A nanobody against a Bacteroidota thioredoxin, one mutation at a time

The starting design is a nanobody that rests its three CDR loops and part of its framework against a thiol-disulfide isomerase/thioredoxin from Bacteroidota. Nothing here was measured, and all structures and outcomes are computed predictions.

Target sequence: MKKLILITFLLASILTNAQSSNDDYAKSSVLKIGDSFPIFNYLDKDGKSHESSEFKGKVILINFFATWCGPCMIEMPLLEKEIWEPYKSNNNFKLISFGRDHSLNEINNFIKLKNFNFEICPDKGKLIYNQFATQYIPRNYLVDKNGKIIYISVGYSDEDFKILKGKIKSLL

Starting binder: QVQLQESGGGLVQPGGSLRLSCAASGSSSIIYFMGWYRQPPGKQREWVATIYRPGRKYYADSVKGRFAISRDNAKNTVYLQMNDLKPEDTAVYYCNADYTDGHSWGQGTQVTVSS

Predicted starting complex, target first:
Amino acid sequence: MKKLILITFLLASILTNAQSSNDDYAKSSVLKIGDSFPIFNYLDKDGKSHESSEFKGKVILINFFATWCGPCMIEMPLLEKEIWEPYKSNNNFKLISFGRDHSLNEINNFIKLKNFNFEICPDKGKLIYNQFATQYIPRNYLVDKNGKIIYISVGYSDEDFKILKGKIKSLL
Amino acid sequence: QVQLQESGGGLVQPGGSLRLSCAASGSSSIIYFMGWYRQPPGKQREWVATIYRPGRKYYADSVKGRFAISRDNAKNTVYLQMNDLKPEDTAVYYCNADYTDGHSWGQGTQVTVSS
């Protein structure tokens, strides 16, 4: 390890908890606030192919998770109760979750186990995730009706979730 | 691939304490978070606690205030300090890690809380 890295590690043990969180999360985001929502293909839970252009003109919430991700397991029941349930009949809103590097079969087993009712899809090989980010879950990307990313969260916190809910409400 | 080894399990009376350790080895991959799950007898594996590389910590409601997750980055080791243990904390405790090339589970360590 270079001497500079070693010195940064010692100083960063105090600063890294605050500064490394910001830098590490920001550097791990491929798409940023202000960027256009990408066009991609995805499979639904039944293995049917779709294109993200189907969501054009809607407020879109894209969520990334994994089944071994503890904070994701705090967030997903709240996504269902506090976002999907209130907005599930609103034609101007789309919620979809992608299981980072999960196969179709793993996603279907997870849906059966947890009994979630919002849309949860595979992302084997991280083909979708890698267009948005390089590391960390859970992640949320909120897209306005003009197709622009207006909010990004990394990890779970009550404060970030309250902000997310407020932004969705204001856009609908 | 990252290999995970748990230790520190055992038999303890209600109200007692244990400290679990999970050492990561076998790869130069960056580990982005590590955590603890547990599987009580006859039940599904359930999440306990997670620590992210920048230091952010998360806990299941059932263990908040009693358990504390921490790590030693120099040793690639995560700890779970378990205080005020209850019979319902009896389980096999598994460590997991998310890293550059995938994720791993440890083999588990038994914690038994009994009079």

Residues are numbered sequentially along each chain, without an antibody numbering scheme. The binder's F33, Y37, W47 and T50 gather around the target's W68 to I74, where a loop runs into a helix. In CDR2, the binder's Y52, R56 and Y58 hydrogen-bond to the target's backbone at I137, V154 and Y156, respectively. In CDR3, the binder's D98 forms a salt bridge with the target's R100. Each round makes one mutation in the best design so far and is judged against it.

The binder's T100, in CDR3, only grazes the target's K126. Is T100→D predicted to favour or disfavour binding? It favours binding in the model and is carried forward. D100 makes a backbone hydrogen bond with the target's K126, while the binder's Y37 stops leaning on the target's W68. A negative charge may suit the neighbourhood of that lysine, although a backbone bond alone does not show this.

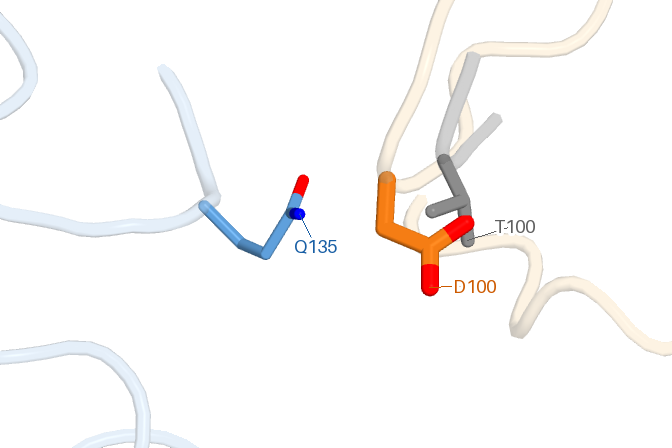
T100→D near the target's Q135, with the old side chain in grey, the new one in orange and target residues in blue. These views use one predicted model apiece and draw its polar contacts as dashes; some don't hold up in repeat predictions, and the text doesn't count them.

In CDR2, the binder's Y52 lies against the target's P71, Y136 and G155 and hydrogen-bonds to the backbone of I137. Would you expect Y52→I to be beneficial, detrimental or neutral? The prediction is strongly detrimental. Isoleucine just brushes the target's P71, and other contacts go too, including a salt bridge from the binder's R53 to the target's D24. A short, branched side chain probably cannot replace the ring's broad surface, and it has no hydroxyl to offer the backbone.

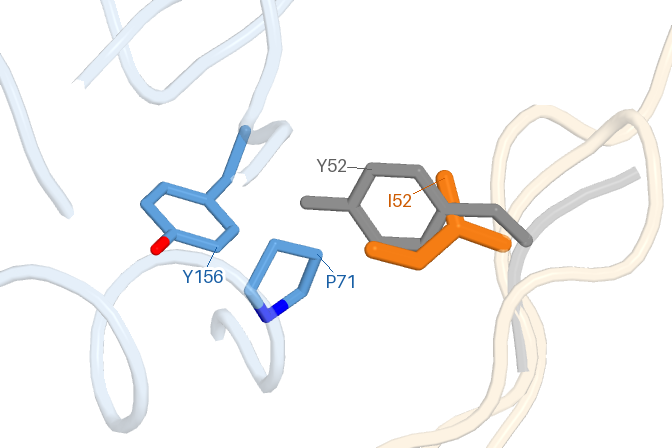
Y52→I with the target's P71 and Y156, the old binder laid onto the new pose.

The binder's R53, also in CDR2, pairs its charge with the target's D24. Does R53→W give better predicted affinity than the best design so far? No, the predicted affinity is much poorer. Tryptophan finds no lasting contact with the target. The likely cost is the salt bridge, which a large neutral ring cannot make.

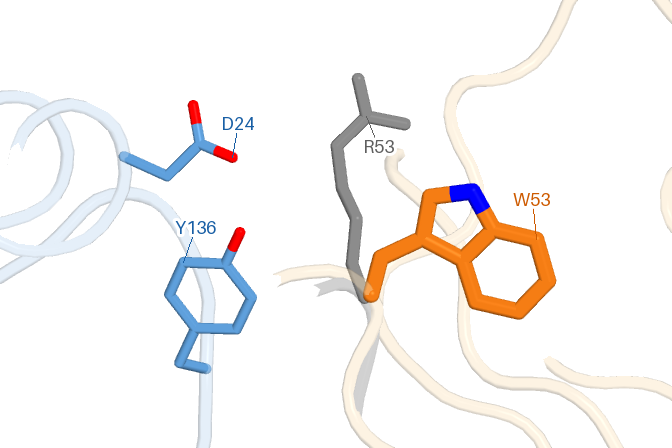
R53→W with the target's D24 and Y136.

Return to the binder's Y52, with its ring among the target's P71, Y136 and G155 and its bond to the I137 backbone. How would a version differing only by Y52→L compare? Its computed affinity is far lower. Leucine makes only a glancing contact with the target's Y25. New contacts elsewhere, such as the binder's Q44 against the target's L113, suggest that the nanobody has shifted. As with isoleucine, hydrophobicity alone seems insufficient at this position.

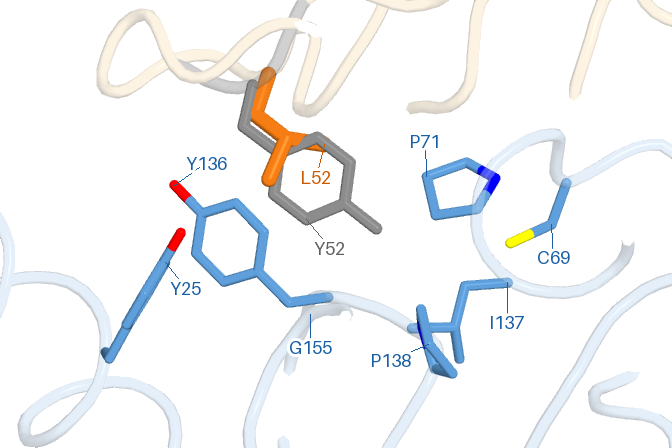
Y52→L with the target's Y25, C69, P71, Y136, I137, P138 and G155.

The binder's Y58, in CDR2, rests on the target's P71 and Y156 and hydrogen-bonds to the Y156 backbone. Does the model see Y58→F as favouring or disfavouring binding? It disfavours predicted binding. Phenylalanine keeps both ring contacts and adds the target's G155, but the hydrogen bond is gone, and the binder's Y52 loses touch with the target's P71. Since the two side chains differ only by a hydroxyl, that group's bond to the backbone is probably worth keeping.

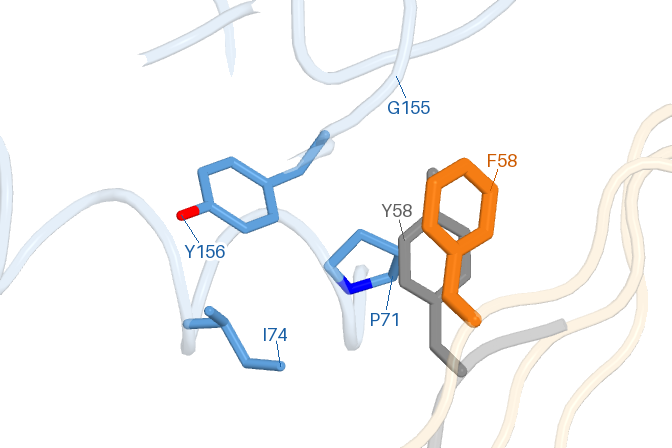
Y58→F with the target's P71, I74, G155 and Y156.

The binder's D98, in CDR3, hydrogen-bonds to the target's W68 and forms a salt bridge with its R100. Is D98→E predicted to be beneficial, detrimental or neutral? It comes out as very detrimental. Glutamate keeps the salt bridge but only lies against W68, and the binder's F33 parts from the target's I137. The charge is unchanged, so the extra methylene probably makes the side chain too long for a snug fit.

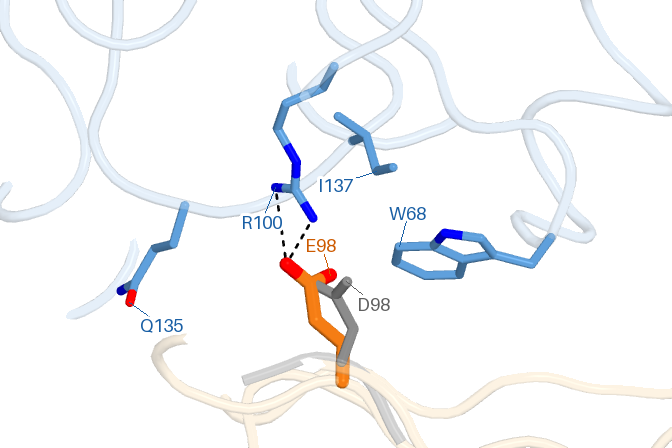
D98→E with the target's W68, R100, Q135 and I137.

At the start of CDR2, the binder's T50 touches the target's P71. Does T50→E improve the predicted affinity? No, it is about equal, and threonine stays. Glutamate still meets P71 and adds a hydrogen bond to the backbone of the target's G70. However, the binder's Y37 gives up its own bond to G70, and the binder's D98 loses its bond to the target's W68. The gains and losses appear to cancel.

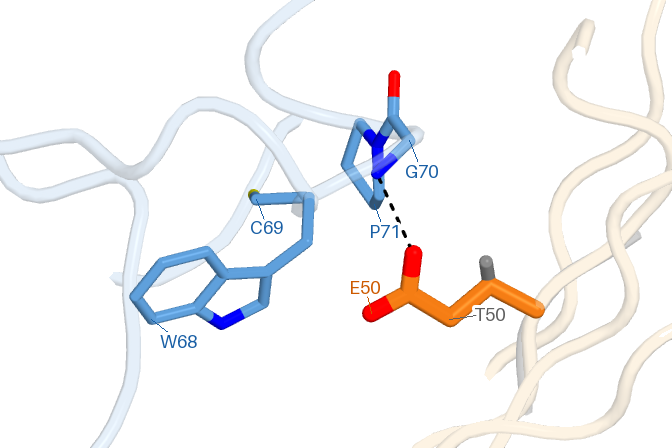
T50→E with the target's W68, C69, G70 and P71.

The binder's Y99, in CDR3, has only marginal contact with the target's Q135. Imagine a version differing only by Y99→S: how would its affinity compare? It is predicted to be higher, and this becomes the best design so far. Serine is just as marginal a partner for Q135. The binder's N96 and D98 lose hydrogen bonds to the target's W68, with D98 now resting against it instead. These contacts do not explain the gain, though removing a bulky, little-used ring may help the loop settle.

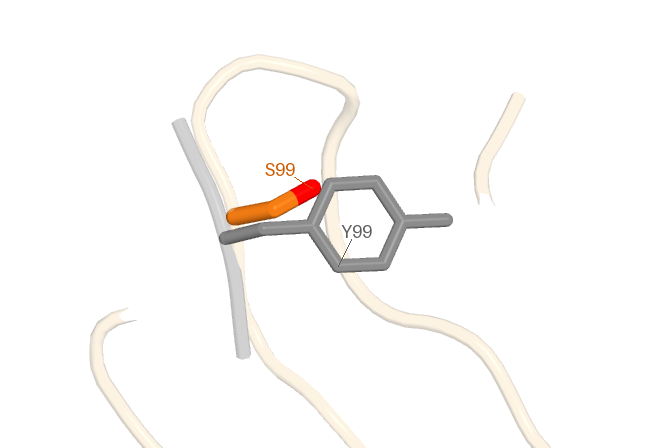
Y99→S, with no target residue near enough to be drawn.

In this design, the binder's D100 hydrogen-bonds to the target's Q135. Should D100→L be expected to favour or disfavour binding? The prediction is that it disfavours binding. Leucine lies against Q135 but cannot bond to it through its side chain. A nonpolar contact seems a poor exchange for a carboxylate beside this polar residue.

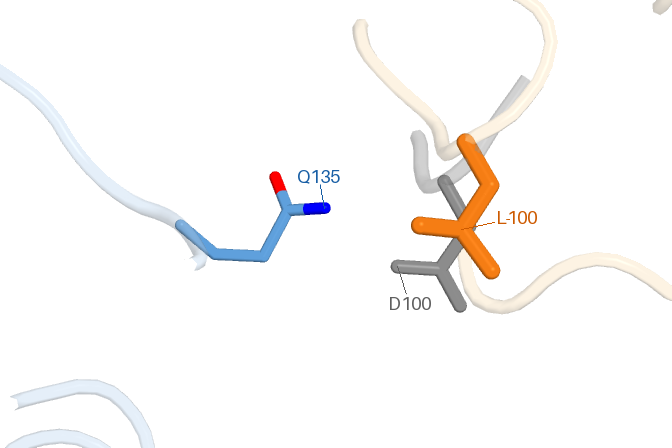
D100→L with the target's Q135.

Start again from the binder's D100 and its hydrogen bond to the target's Q135. Which describes the computed effect of D100→N: beneficial, detrimental or neutral? It is detrimental. Asparagine holds no consistent target contact, and the binder's Y52 comes away from the target's Y25. Asparagine is almost the same shape as aspartate, so with threonine and leucine also faring worse, the negative charge looks like the useful feature.

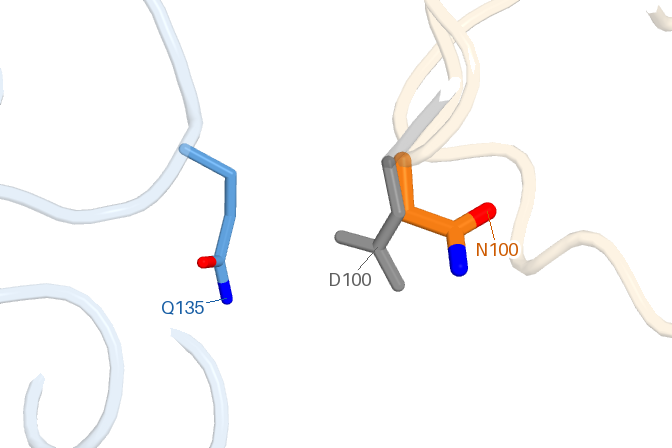
D100→N with the target's Q135.

The binder's H103, in CDR3, sits against the target's W68. Does H103→I give better predicted affinity than the best design so far? No, the two are about level, and histidine is kept. Isoleucine covers the same tryptophan, with no changes elsewhere. This position may simply need enough bulk to meet the indole ring.

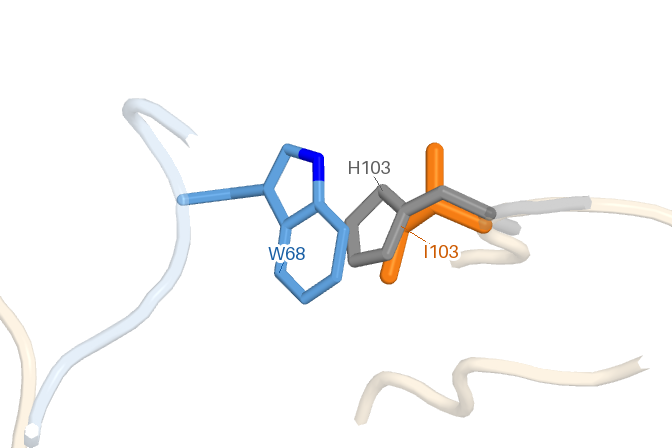
H103→I with the target's W68.

The binder's R56, in CDR2, hydrogen-bonds to the backbone of the target's V154. If R56→Y were the only difference, how would affinity compare? The model puts it much lower. Tyrosine settles against the target's Y25 without making the backbone bond, and the binder's Y52 loses contact with the target's G155. Arginine's long, flexible side chain probably delivers a hydrogen-bond donor to a spot on this strand that a rigid ring misses.

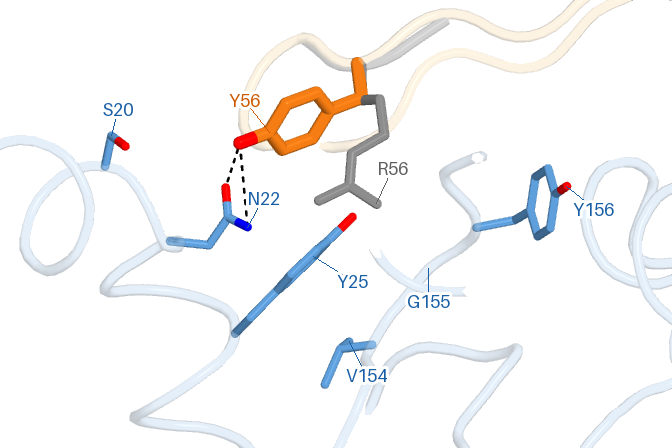
R56→Y with the target's S20, N22, Y25, V154, G155 and Y156.

In CDR1, the binder's Y32 leans on the target's Q135 and Y136. Is Y32→P predicted to favour or disfavour binding? It favours binding in the prediction, and the mutation is adopted. Proline touches the same target residues, while the binder's F33 loses contact with the target's I137. No added contact accounts for the improvement. One possibility is that proline stiffens the loop in a shape that suits this surface.

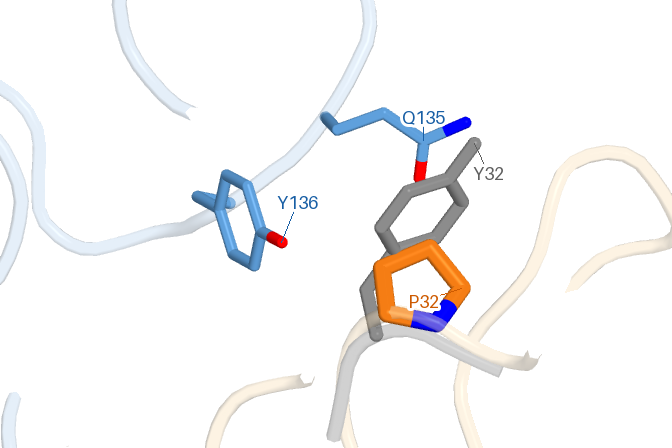
Y32→P with the target's Q135 and Y136.

The binder's Y59, at the end of CDR2, scarcely reaches the target's I74. Would you expect Y59→K to be beneficial, detrimental or neutral? It is predicted to be neutral and is not taken forward. Lysine has no regular partner on the target, though the binder's P54 gains a contact with the target's Y136. The position probably lies too far toward the rim for this swap to matter.

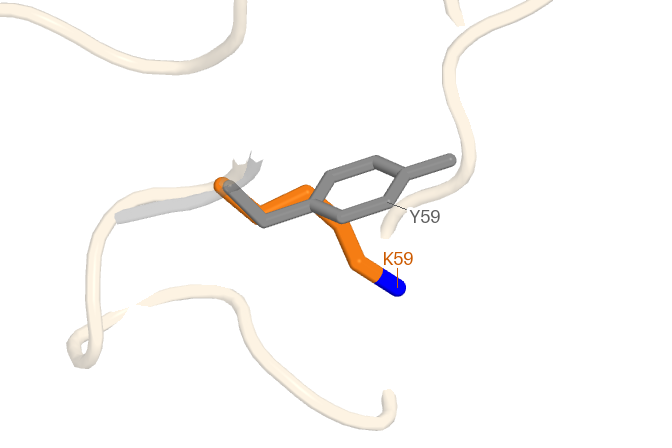
Y59→K, with no target residue in drawing range.

The binder's Y52 now nestles against the target's Y25, Y136 and G155, still bonded to the I137 backbone. Does Y52→R give better predicted affinity? No, the computed result is far poorer. The model cannot place this binder with confidence, so no new contacts can be trusted. Arginine has length and hydrogen-bond donors, but the three substitutions together suggest that this site needs tyrosine's particular combination of a flat ring and a polar tip.

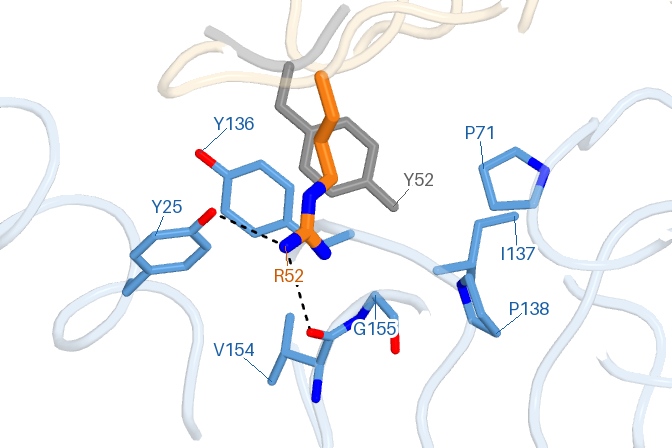
Y52→R with the target's Y25, P71, Y136, I137, P138, V154 and G155.

The binder's D98 currently lies against the target's W68 and keeps its salt bridge to the target's R100. How would a version differing only by D98→N compare? Its predicted affinity is much lower. Asparagine still touches W68, but the salt bridge becomes an ordinary hydrogen bond. Glutamate kept the charge and asparagine keeps the length, so the position seems to require both at once.

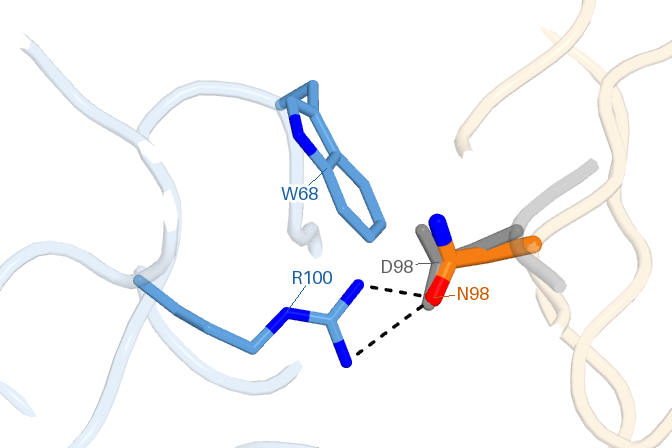
D98→N with the target's W68 and R100.

The binder's R53 still forms its salt bridge with the target's D24. Does R53→H favour or disfavour binding in the model? It disfavours predicted binding. Histidine hydrogen-bonds to D24, and the binder's Y52 and P54 pick up contacts with the target's P71 and Y136, respectively. A mostly uncharged ring apparently replaces only part of the ion pair, which fits the larger loss seen with tryptophan, where no bond remained.

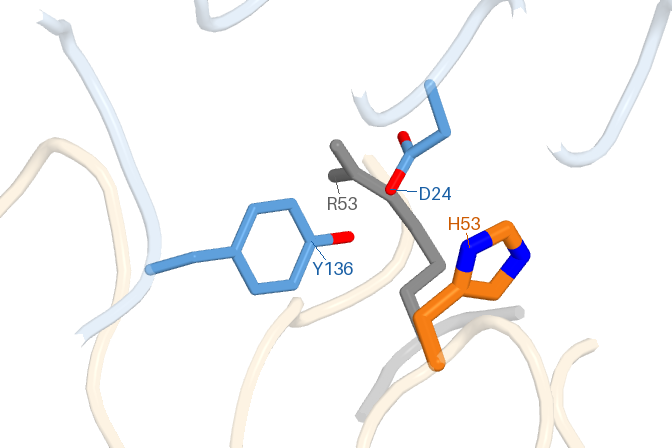
R53→H with the target's D24 and Y136.

The best design overall carries Y32→P/Y99→S/T100→D. It is predicted to bind far better than the starting design, and its interface is modelled with confidence.

Final binder: QVQLQESGGGLVQPGGSLRLSCAASGSSSIIPFMGWYRQPPGKQREWVATIYRPGRKYYADSVKGRFAISRDNAKNTVYLQMNDLKPEDTAVYYCNADSDDGHSWGQGTQVTVSS

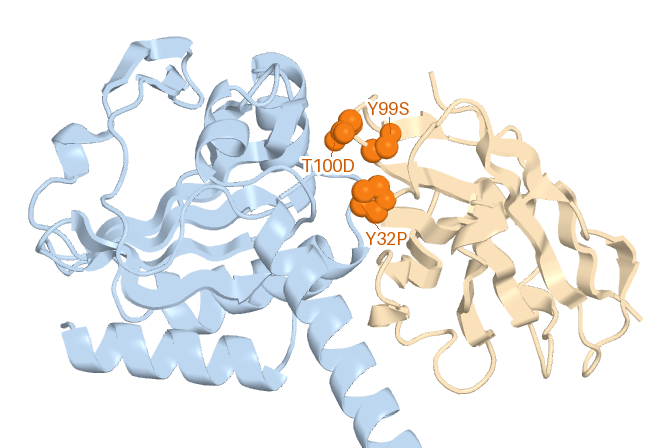
The whole final complex, with the target in pale blue, the binder in pale orange and the side chains that differ from the start as orange spheres.

Against this target, the predictions favour a CDR2 that reaches exposed backbone, with tyrosine at binder position 52 for the target's I137, arginine at 56 for V154 and tyrosine at 58 for Y156. They also favour matched charges, with the binder's R53 facing the target's D24 and the binder's short, acidic D98 facing the target's R100. The binder's F33, Y37 and W47 cover the target's W68 to I74 stretch, though none was varied.

Around that core, the predictions prefer aspartate at binder position 100, proline at 32 and a small serine at 99, while 50, 59 and 103 each tolerate the one substitution tried. They argue against replacing the binder's Y52, removing the hydroxyl of Y58, trading R53 or R56 for a ring, lengthening D98, or taking the charge from D98 or D100.